# Reading the interface of a minibinder for a phosphotransferase IIB protein

A methionine, set where an alanine- and glycine-rich loop runs into a helix, is the landmark of this site on the lichenan-specific phosphotransferase enzyme IIB component. The binder designed against this target is a helical miniprotein of 93 residues. All structures and binding effects described here are computed, and none is measured.

Target sequence: MAKALIICAAGMSSSLMAKKTTEYLQGQGQDITVEAIGATEGNKVIESAAFDLYLISPQTRMYFKQFADLGEKVGRPIVQIPPQAYVPIPTGVAALAKVVTDNL

Starting binder sequence: SLLAEARRRSRRLLRLAREADREGGSPYLAFFRVSMRALDEVEDEEERRRLMNAAFDALFFMEQGEGTEAELRSQIRKMEEVERLLERFIRSQ

Backbone model:
């Protein structure tokens, strides 16, 4: 089982995308779970290396370089989510799922 | 109610986006595209960041459609800011 983590601004957006993307991936028969956390926890959660992949939301893209440097240090991929993949409709969910599978 | 007001503001945002959108299709994608175009014209980096956050918060509220009283008050204020952004953008077209 693989685990990906969305790092996002506070609010409901990340929980919704994490849920929809997990359902999509598991509906395709892939044993992948997507979770979400606020950006204030970003350094701590990346340092723990508890997830296989970290996804940086468009709203938190200003932290991407910082998180990417940390991911390199702990040996885990850090990937930016393109904005069109962060829209909570079927095409956005499919796009985010592809980002996940392409980077695991 | 605050929920009814937030829903009315959501519908207005979608209508404004449809006026400026070039591609059609999903109202959510139209709102996303128009908001990104409008944000490209915001010169102040701090304002652009704040408004981008507000636009995404609005987009996700359109899908979930609920929240506590405090969340709804905050959401309504954010949507008002996005509304002004889109109105400004439409006038400049």
């Amino acid at each position: 089982m693989a685990k990906a983590l969305i790092i996002c601004a506070a609010g409901m957006s990340s929980s919704l995308m994490a849920k929809k993307t997990t359902e999509y991936l598991q509906g395709q028969g892939q044993d992948i779970t997507v979770e979400a956390i606020g950006a204030t926890e970003g350094n701590k959660v990346i340092e723990s290396a508890a997830f296989d992949l970290y996804l940086i939301s468009p709203q938190t893209r200003m932290y991407f370089k910082q998180f990417a440097d940390l991911g390199e240090k702990v040996g885990r991929p850090i990937v930016q989510i393109p904005p069109q993949a962060y829209v909570p409709i079927p095409t956005g969910v499919a796009a985010l799922a592809k980002v996940v599978t392409d980077n695991l | 109610s605050l929920l009814a007001e937030a829903r009315r503001r959501s519908r207005r945002l979608l209508r404004l986006a449809r006026e400026a959108d070039r591609e059609g299709g999903s109202p959510y994608l139209a709102f996303f595209r128009v908001s990104m175009r409008a944000l490209d014209e915001v010169e102040d980096e701090e304002e652009r960041r704040r408004l981008m956050n507000a636009a995404f918060d609005a987009l996700f509220f359109m899908e979930q459609g609920e929240g506590t009283e405090a969340e709804l008050r905050s959401q309504i204020r954010k949507m008002e800011e996005v509304e002004r952004l889109l109105e400004r953008f439409i006038r400049s077209q």

The starting binder meets the target with helices 2 and 3. Each trial mutates the parent, meaning the best binder so far, and is judged against it.

## Trial 1: p.Phe56Asp

What is the effect of p.Phe56Asp on binding to the target?

Prediction: Negative. Binder Phe56, on helix 3, rests against target Pro58, Gln59 and Tyr86. With aspartate there, the binder cannot be placed reliably on the target. A short, charged side chain is probably a poor substitute for a ring against proline and tyrosine. The parent stays.

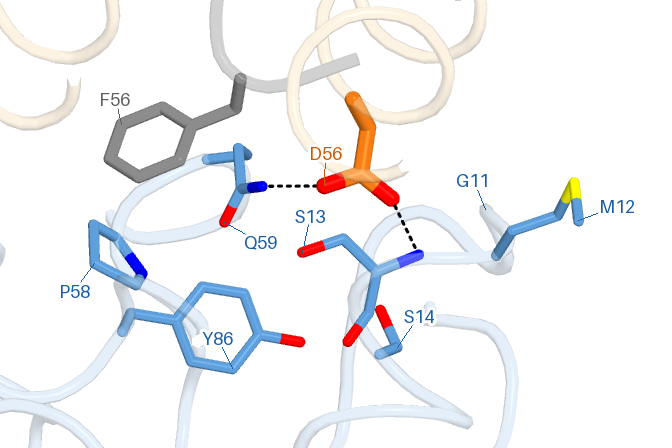
The p.Phe56Asp site, with the old side chain gray, the new one orange, and target residues including Pro58, Gln59 and Tyr86 blue. Each close-up shows one of several predicted models, with close polar atoms joined by dashes; a bond that most other predictions lack is treated as absent in the text.

## Trial 2: p.Glu66Tyr

Does p.Glu66Tyr weaken or strengthen the binder's association with the target?

Prediction: Does neither. Binder position 66 lies in a loop, where neither glutamate nor tyrosine keeps a lasting contact with the target. That likely explains the similar result, and Glu66 is retained.

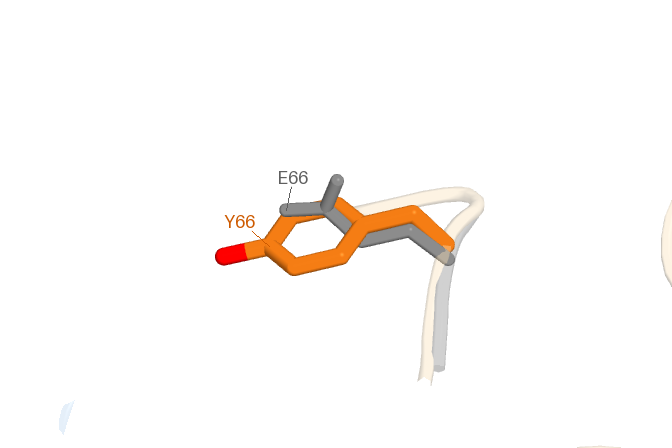
The p.Glu66Tyr site, with no target residue near enough to be drawn.

## Trial 3: p.Phe60Ala

Is binding gained or reduced with p.Phe60Ala?

Prediction: Gained, by a large margin. Binder Phe60, on helix 3, touches target Ser13, Leu16, Met17, Tyr86 and Pro88, whereas alanine meets Met12, Ser13 and Leu16. New contacts appear nearby: binder Asn53 hydrogen-bonds to target Gln59, binder Phe56 reaches target Pro83, and binder Asp57 meets target Gly11. Despite its many contacts, the ring may have been propping the helix away from the target. This variant becomes the parent.

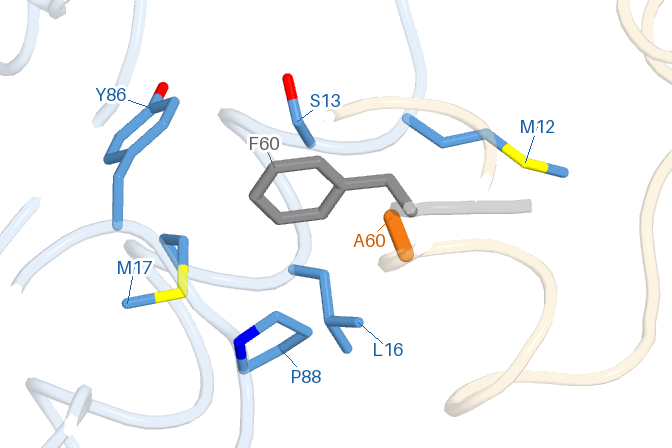
The p.Phe60Ala site with target Met12, Ser13, Leu16, Met17, Tyr86 and Pro88.

## Trial 4: p.Asn53His + p.Phe56Met

Up, down or flat: where does p.Asn53His + p.Phe56Met take binding?

Prediction: Down, sharply. On the parent's helix 3, Asn53 hydrogen-bonds to target Gln59, and Phe56 lies against target Pro58, Gln59, Pro83 and Tyr86. The double mutant has no dependable modelled placement. Added bulk at 53 and loss of the ring at 56 could both matter, but their effects cannot be separated. Neither mutation is kept.

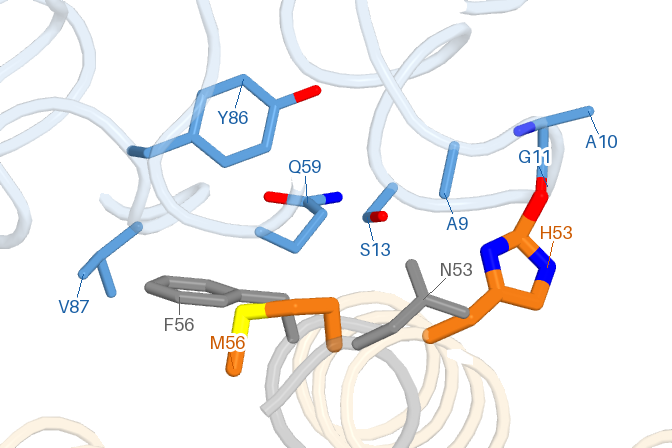
The p.Asn53His + p.Phe56Met sites with target residues including Ala9, Gln59 and Tyr86.

## Trial 5: p.Asn53Leu

Would p.Asn53Leu make a stronger or a weaker candidate for binding?

Prediction: Much weaker, it seems. Leucine touches target Ala9 and Gln59 but cannot form asparagine's hydrogen bond, and binder Phe56 loses contact with target Gln59. A bulkier, nonpolar side chain appears to fit poorly beside this glutamine. The parent keeps Asn53.

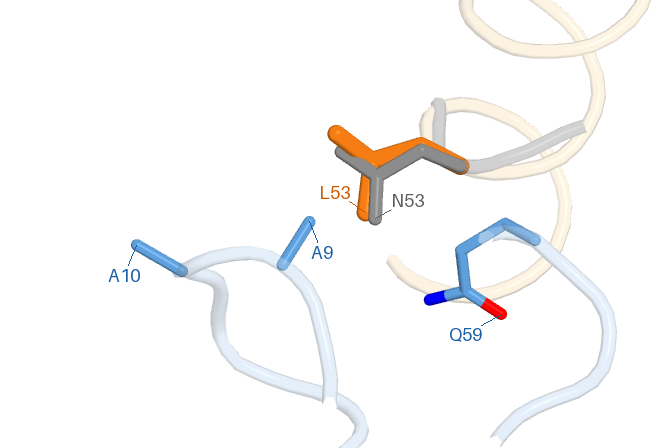
The p.Asn53Leu site with target Ala9, Ala10 and Gln59.

## Trial 6: p.Asn53Ser

What effect does p.Asn53Ser have on binding?

Prediction: Neutral. Serine still touches target Gln59, although the hydrogen bond disappears, as does binder Phe56's contact with that residue. Leucine suffers the same losses, so its penalty more likely comes from size or nonpolar character than from the missing bond. The parent is unchanged.

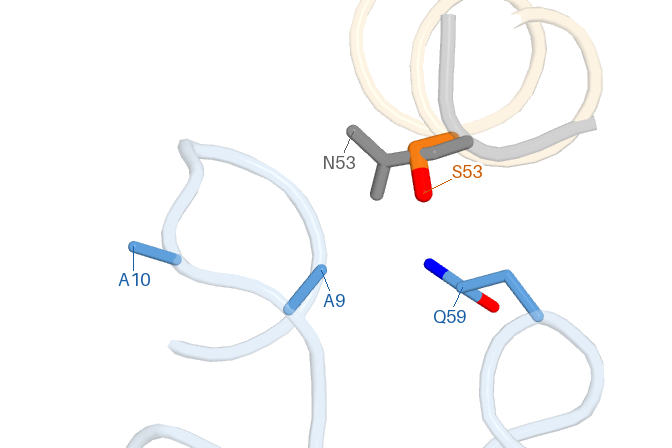
The p.Asn53Ser site with target Ala9, Ala10 and Gln59.

## Trial 7: p.Phe56Tyr

Does p.Phe56Tyr weaken or strengthen the association?

Prediction: Does neither. Tyrosine preserves the contacts with target Pro58, Gln59 and Tyr86, and trades packing against target Pro83 for a hydrogen bond to its backbone. The shared aromatic ring seems to be what counts. The parent keeps Phe56.

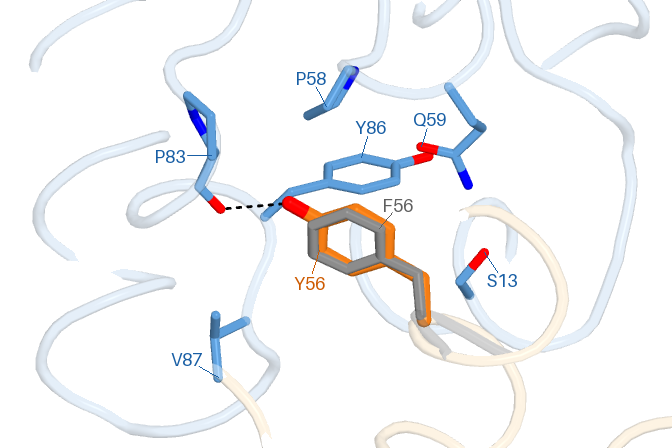
The p.Phe56Tyr site with target residues including Pro58, Gln59, Pro83 and Tyr86.

## Trial 8: p.Gln75Val

Is binding gained or reduced with p.Gln75Val?

Prediction: Gained. Binder position 75, on helix 4, touches target Met12 both before and after the change. The benefit plausibly lies in chemistry, since nonpolar valine suits a methionine side chain better than glutamine's polar amide does. Val75 joins Ala60 in the new parent.

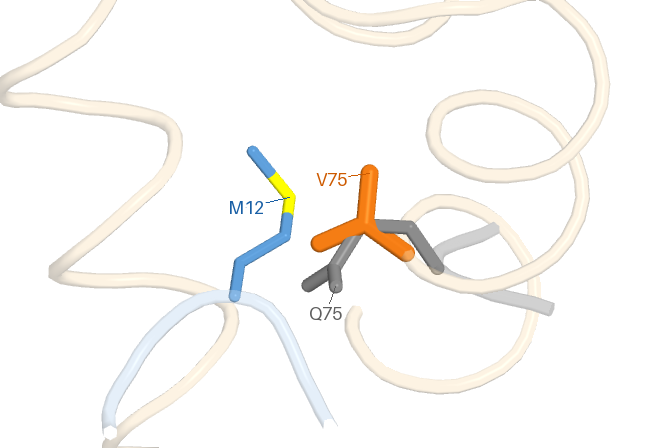
The p.Gln75Val site with target Met12.

## Trial 9: p.Asn53His + p.Phe56Leu

Up, down or flat: how does p.Asn53His + p.Phe56Leu affect binding?

Prediction: Down, by a long way. Binder His53 touches target Ala9 and Gln59, with a hydrogen bond to the Ala10 backbone replacing the one to Gln59. Binder Leu56 keeps target Pro58 and Tyr86 but exchanges Pro83 for Gln59. Binder Met52 and Ala60 lose contact with target Pro58 and Leu16, respectively. Helix 3 may sit less well, though neither mutation can be blamed alone. The parent stands.

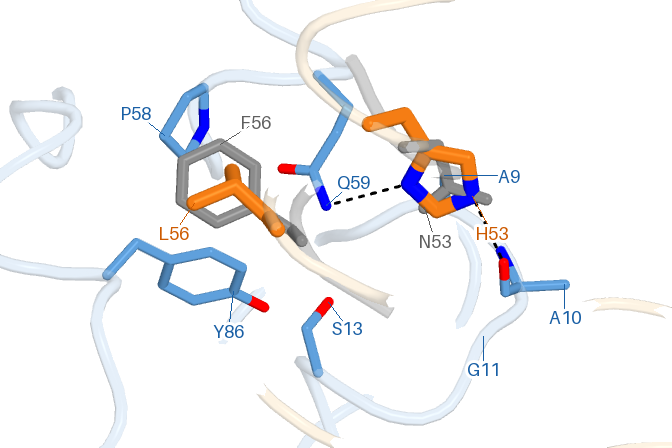
The p.Asn53His + p.Phe56Leu sites with target residues including Ala9, Ala10, Pro58, Gln59 and Tyr86.

## Trial 10: p.Met36Ala

Would p.Met36Ala give a stronger or a weaker candidate for binding?

Prediction: Weaker, it seems. Binder Met36, on helix 2, only grazes target Pro83, and alanine makes no consistent contact. So small a loss does not readily explain the result. Methionine is retained.

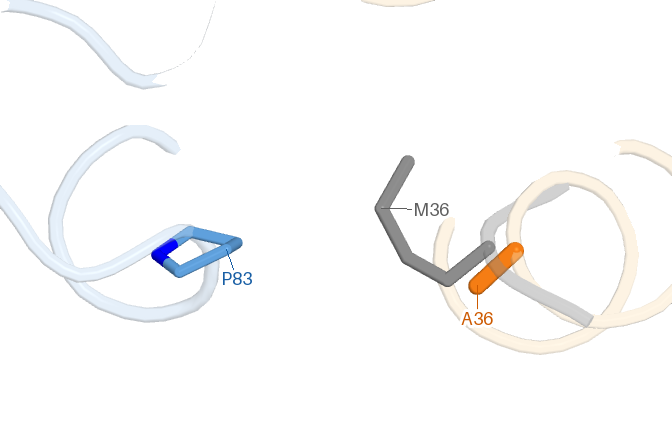
The p.Met36Ala site with target Pro83.

## Trial 11: p.Leu29Ala

What is the effect of p.Leu29Ala on binding?

Prediction: Negative. Binder Leu29, on helix 2, nestles against target Ile89, which alanine scarcely reaches. Shortening the side chain probably gives up useful hydrophobic contact with this target loop. The parent keeps Leu29.

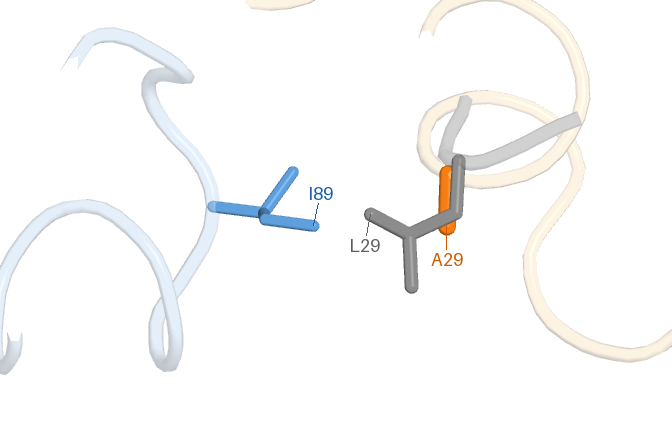
The p.Leu29Ala site with target Ile89.

## Trial 12: p.Leu59Met + p.Glu63Phe

Does p.Leu59Met + p.Glu63Phe weaken or strengthen the association?

Prediction: Weakens it. On binder helix 3, Met59 makes fuller contact with target Val87 and Pro88 than leucine does. Binder Glu63 touches target Leu16 and Pro88 and forms a salt bridge with Lys20, whereas Phe63 meets only target Pro88 and Ile89. The ring may fit poorly between the target's helix and loop, but either mutation could be responsible. Both are set aside.

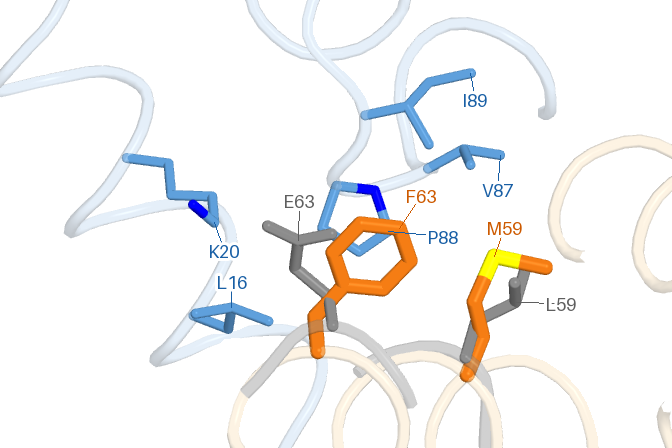
The p.Leu59Met + p.Glu63Phe sites with target Leu16, Lys20, Val87, Pro88 and Ile89.

## Trial 13: p.Phe56Tyr

With Val75 now in the parent, is binding gained or reduced by p.Phe56Tyr?

Prediction: Neither; it is about the same. Tyrosine keeps target Pro58 and Tyr86, adds Gln59, and again hydrogen-bonds to the Pro83 backbone. The bond may only repay the cost of taking the hydroxyl out of water. The parent keeps Phe56.

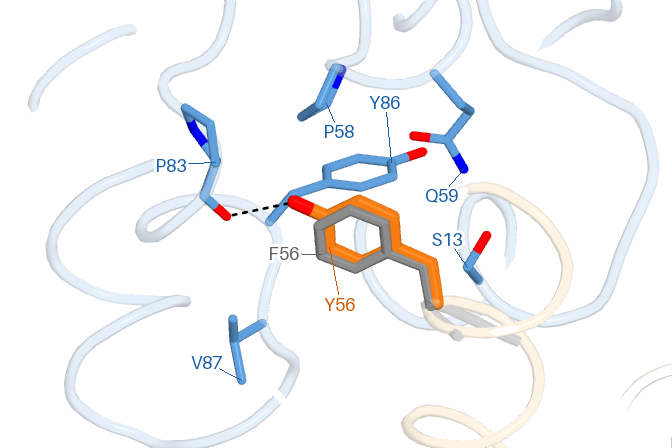
The p.Phe56Tyr site with target Ser13, Pro58, Gln59, Pro83, Tyr86 and Val87.

## Trial 14: p.Phe61Arg

Up, down or flat: how does binding respond to p.Phe61Arg?

Prediction: Down, steeply. Binder Phe61, on helix 3, lies against target Met12, and the arginine variant yields no trustworthy arrangement of the complex. A charged group presumably disrupts the nonpolar contact with that methionine. The mutation is dropped.

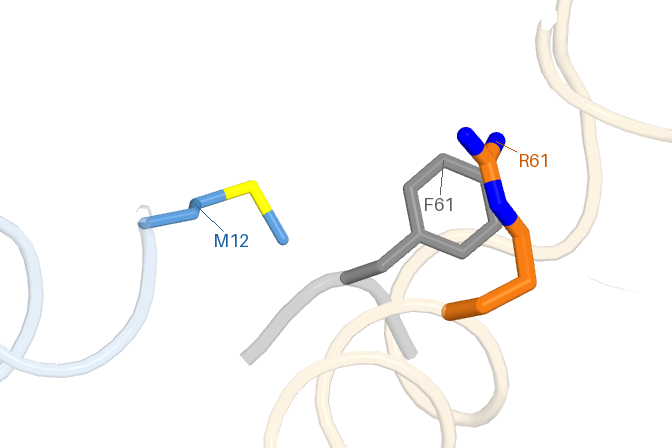
The p.Phe61Arg site with target Met12.

## Trial 15: p.Ala60Val

Would p.Ala60Val be a stronger or a weaker candidate for binding?

Prediction: Far weaker, it seems. Valine touches target Met12, Ser13 and Leu16, just as alanine does. However, binder Asp57 loses its contact with target Gly11 and its hydrogen bond to the Ser13 backbone, and binder Phe61 leaves target Met12. A new bond from binder Asn53 to the target Ala10 backbone and a contact between binder Gln64 and target Leu16 do not compensate. As with phenylalanine, bulk here appears to unseat the helix. The parent keeps Ala60.

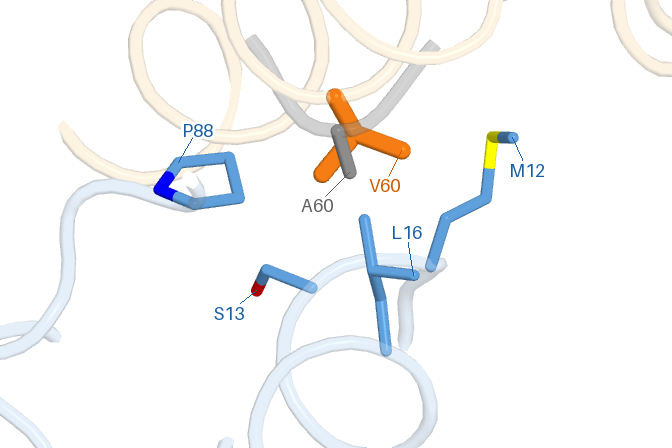
The p.Ala60Val site with target Met12, Ser13, Leu16 and Pro88.

## Trial 16: p.Arg49Glu

What is the effect of p.Arg49Glu on binding?

Prediction: Neutral. At binder position 49, on helix 3, arginine and glutamate both lean on target Met62. Reversing the charge makes little difference, suggesting that its sign is unimportant here. The parent stays.

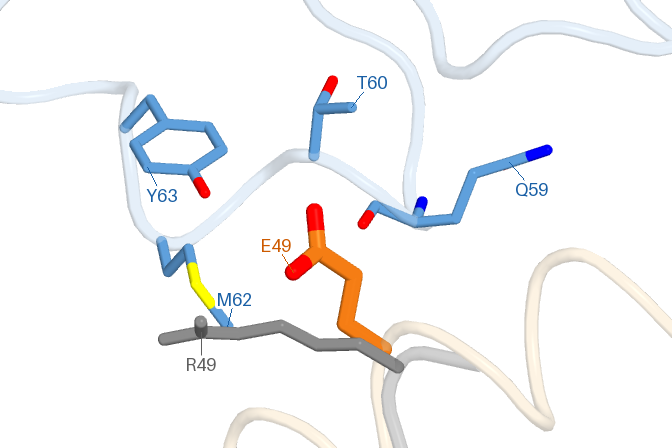
The p.Arg49Glu site with target Gln59, Thr60, Met62 and Tyr63.

## Trial 17: p.Arg49Ala + p.Glu63Val

Does p.Arg49Ala + p.Glu63Val weaken or strengthen the association?

Prediction: Strengthens it. Where binder Arg49 rests on target Met62, alanine just brushes Gln59 and Met62. Binder Val63 gives up the salt bridge to target Lys20 but keeps Leu16 and Pro88. Binder Gln64 gains contact with target Leu16, while binder Asp57 loses a hydrogen bond to the target Met12 backbone. Compact valine may suit its nonpolar neighbors, but the credit belongs to the pair. Both mutations are carried forward.

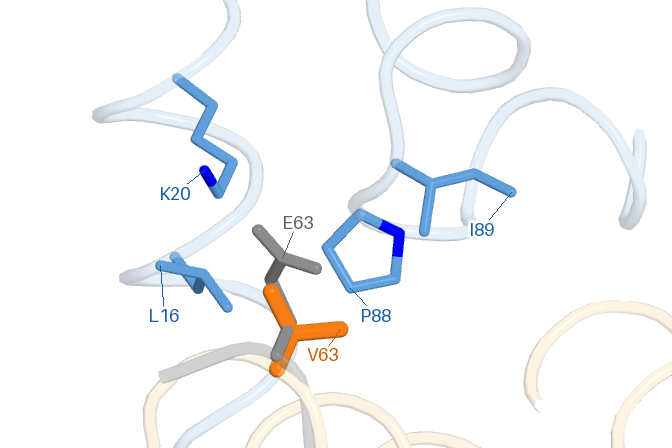
The p.Glu63Val site with target Leu16, Lys20, Pro88 and Ile89.

## The final design: p.Arg49Ala + p.Phe60Ala + p.Glu63Val + p.Gln75Val

The trial 17 variant is the best overall. It is predicted to bind far better than the starting design, and its interface is modelled with confidence.

Final binder sequence: SLLAEARRRSRRLLRLAREADREGGSPYLAFFRVSMRALDEVEDEEERARLMNAAFDALAFMVQGEGTEAELRSVIRKMEEVERLLERFIRSQ

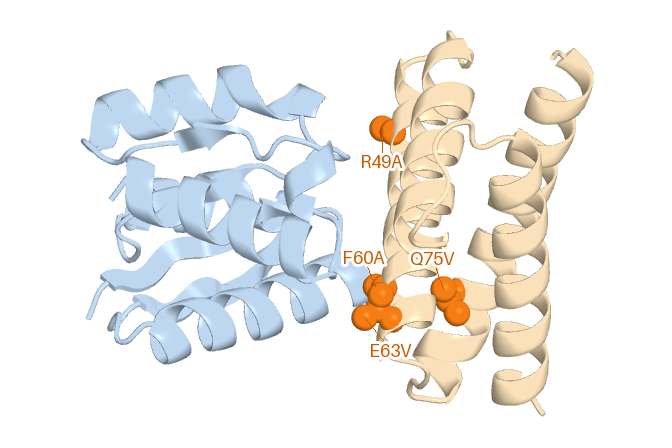
The whole final complex, with the target pale blue, the binder pale orange, and side chains that differ from the start as orange spheres.

## What this target wants from a binder

The predictions favor a closely seated helix 3. That means alanine at binder position 60, facing target Met12, Ser13 and Leu16, and phenylalanine or tyrosine at binder position 56, against target Pro58 and Tyr86. Binder position 53 does best with a small polar residue, asparagine or serine, beside target Gln59. Binder Asp57 hydrogen-bonds to target Ser13 in the final model, though no trial mutates it.

Around this core, the predictions favor nonpolar contacts: binder Phe61 and Val75 on target Met12, and binder Leu29 on target Ile89, with binder Met36 also retained. Binder Val63 is favored together with Ala49, and in that pairing the salt bridge to target Lys20 is dispensable.

In the binder, the predictions argue against bulk at 60, aspartate at 56, arginine at 61, leucine at 53, and trimming 29 or 36 to alanine. They also disfavor His53 paired with Met56 or Leu56, and Met59 paired with Phe63.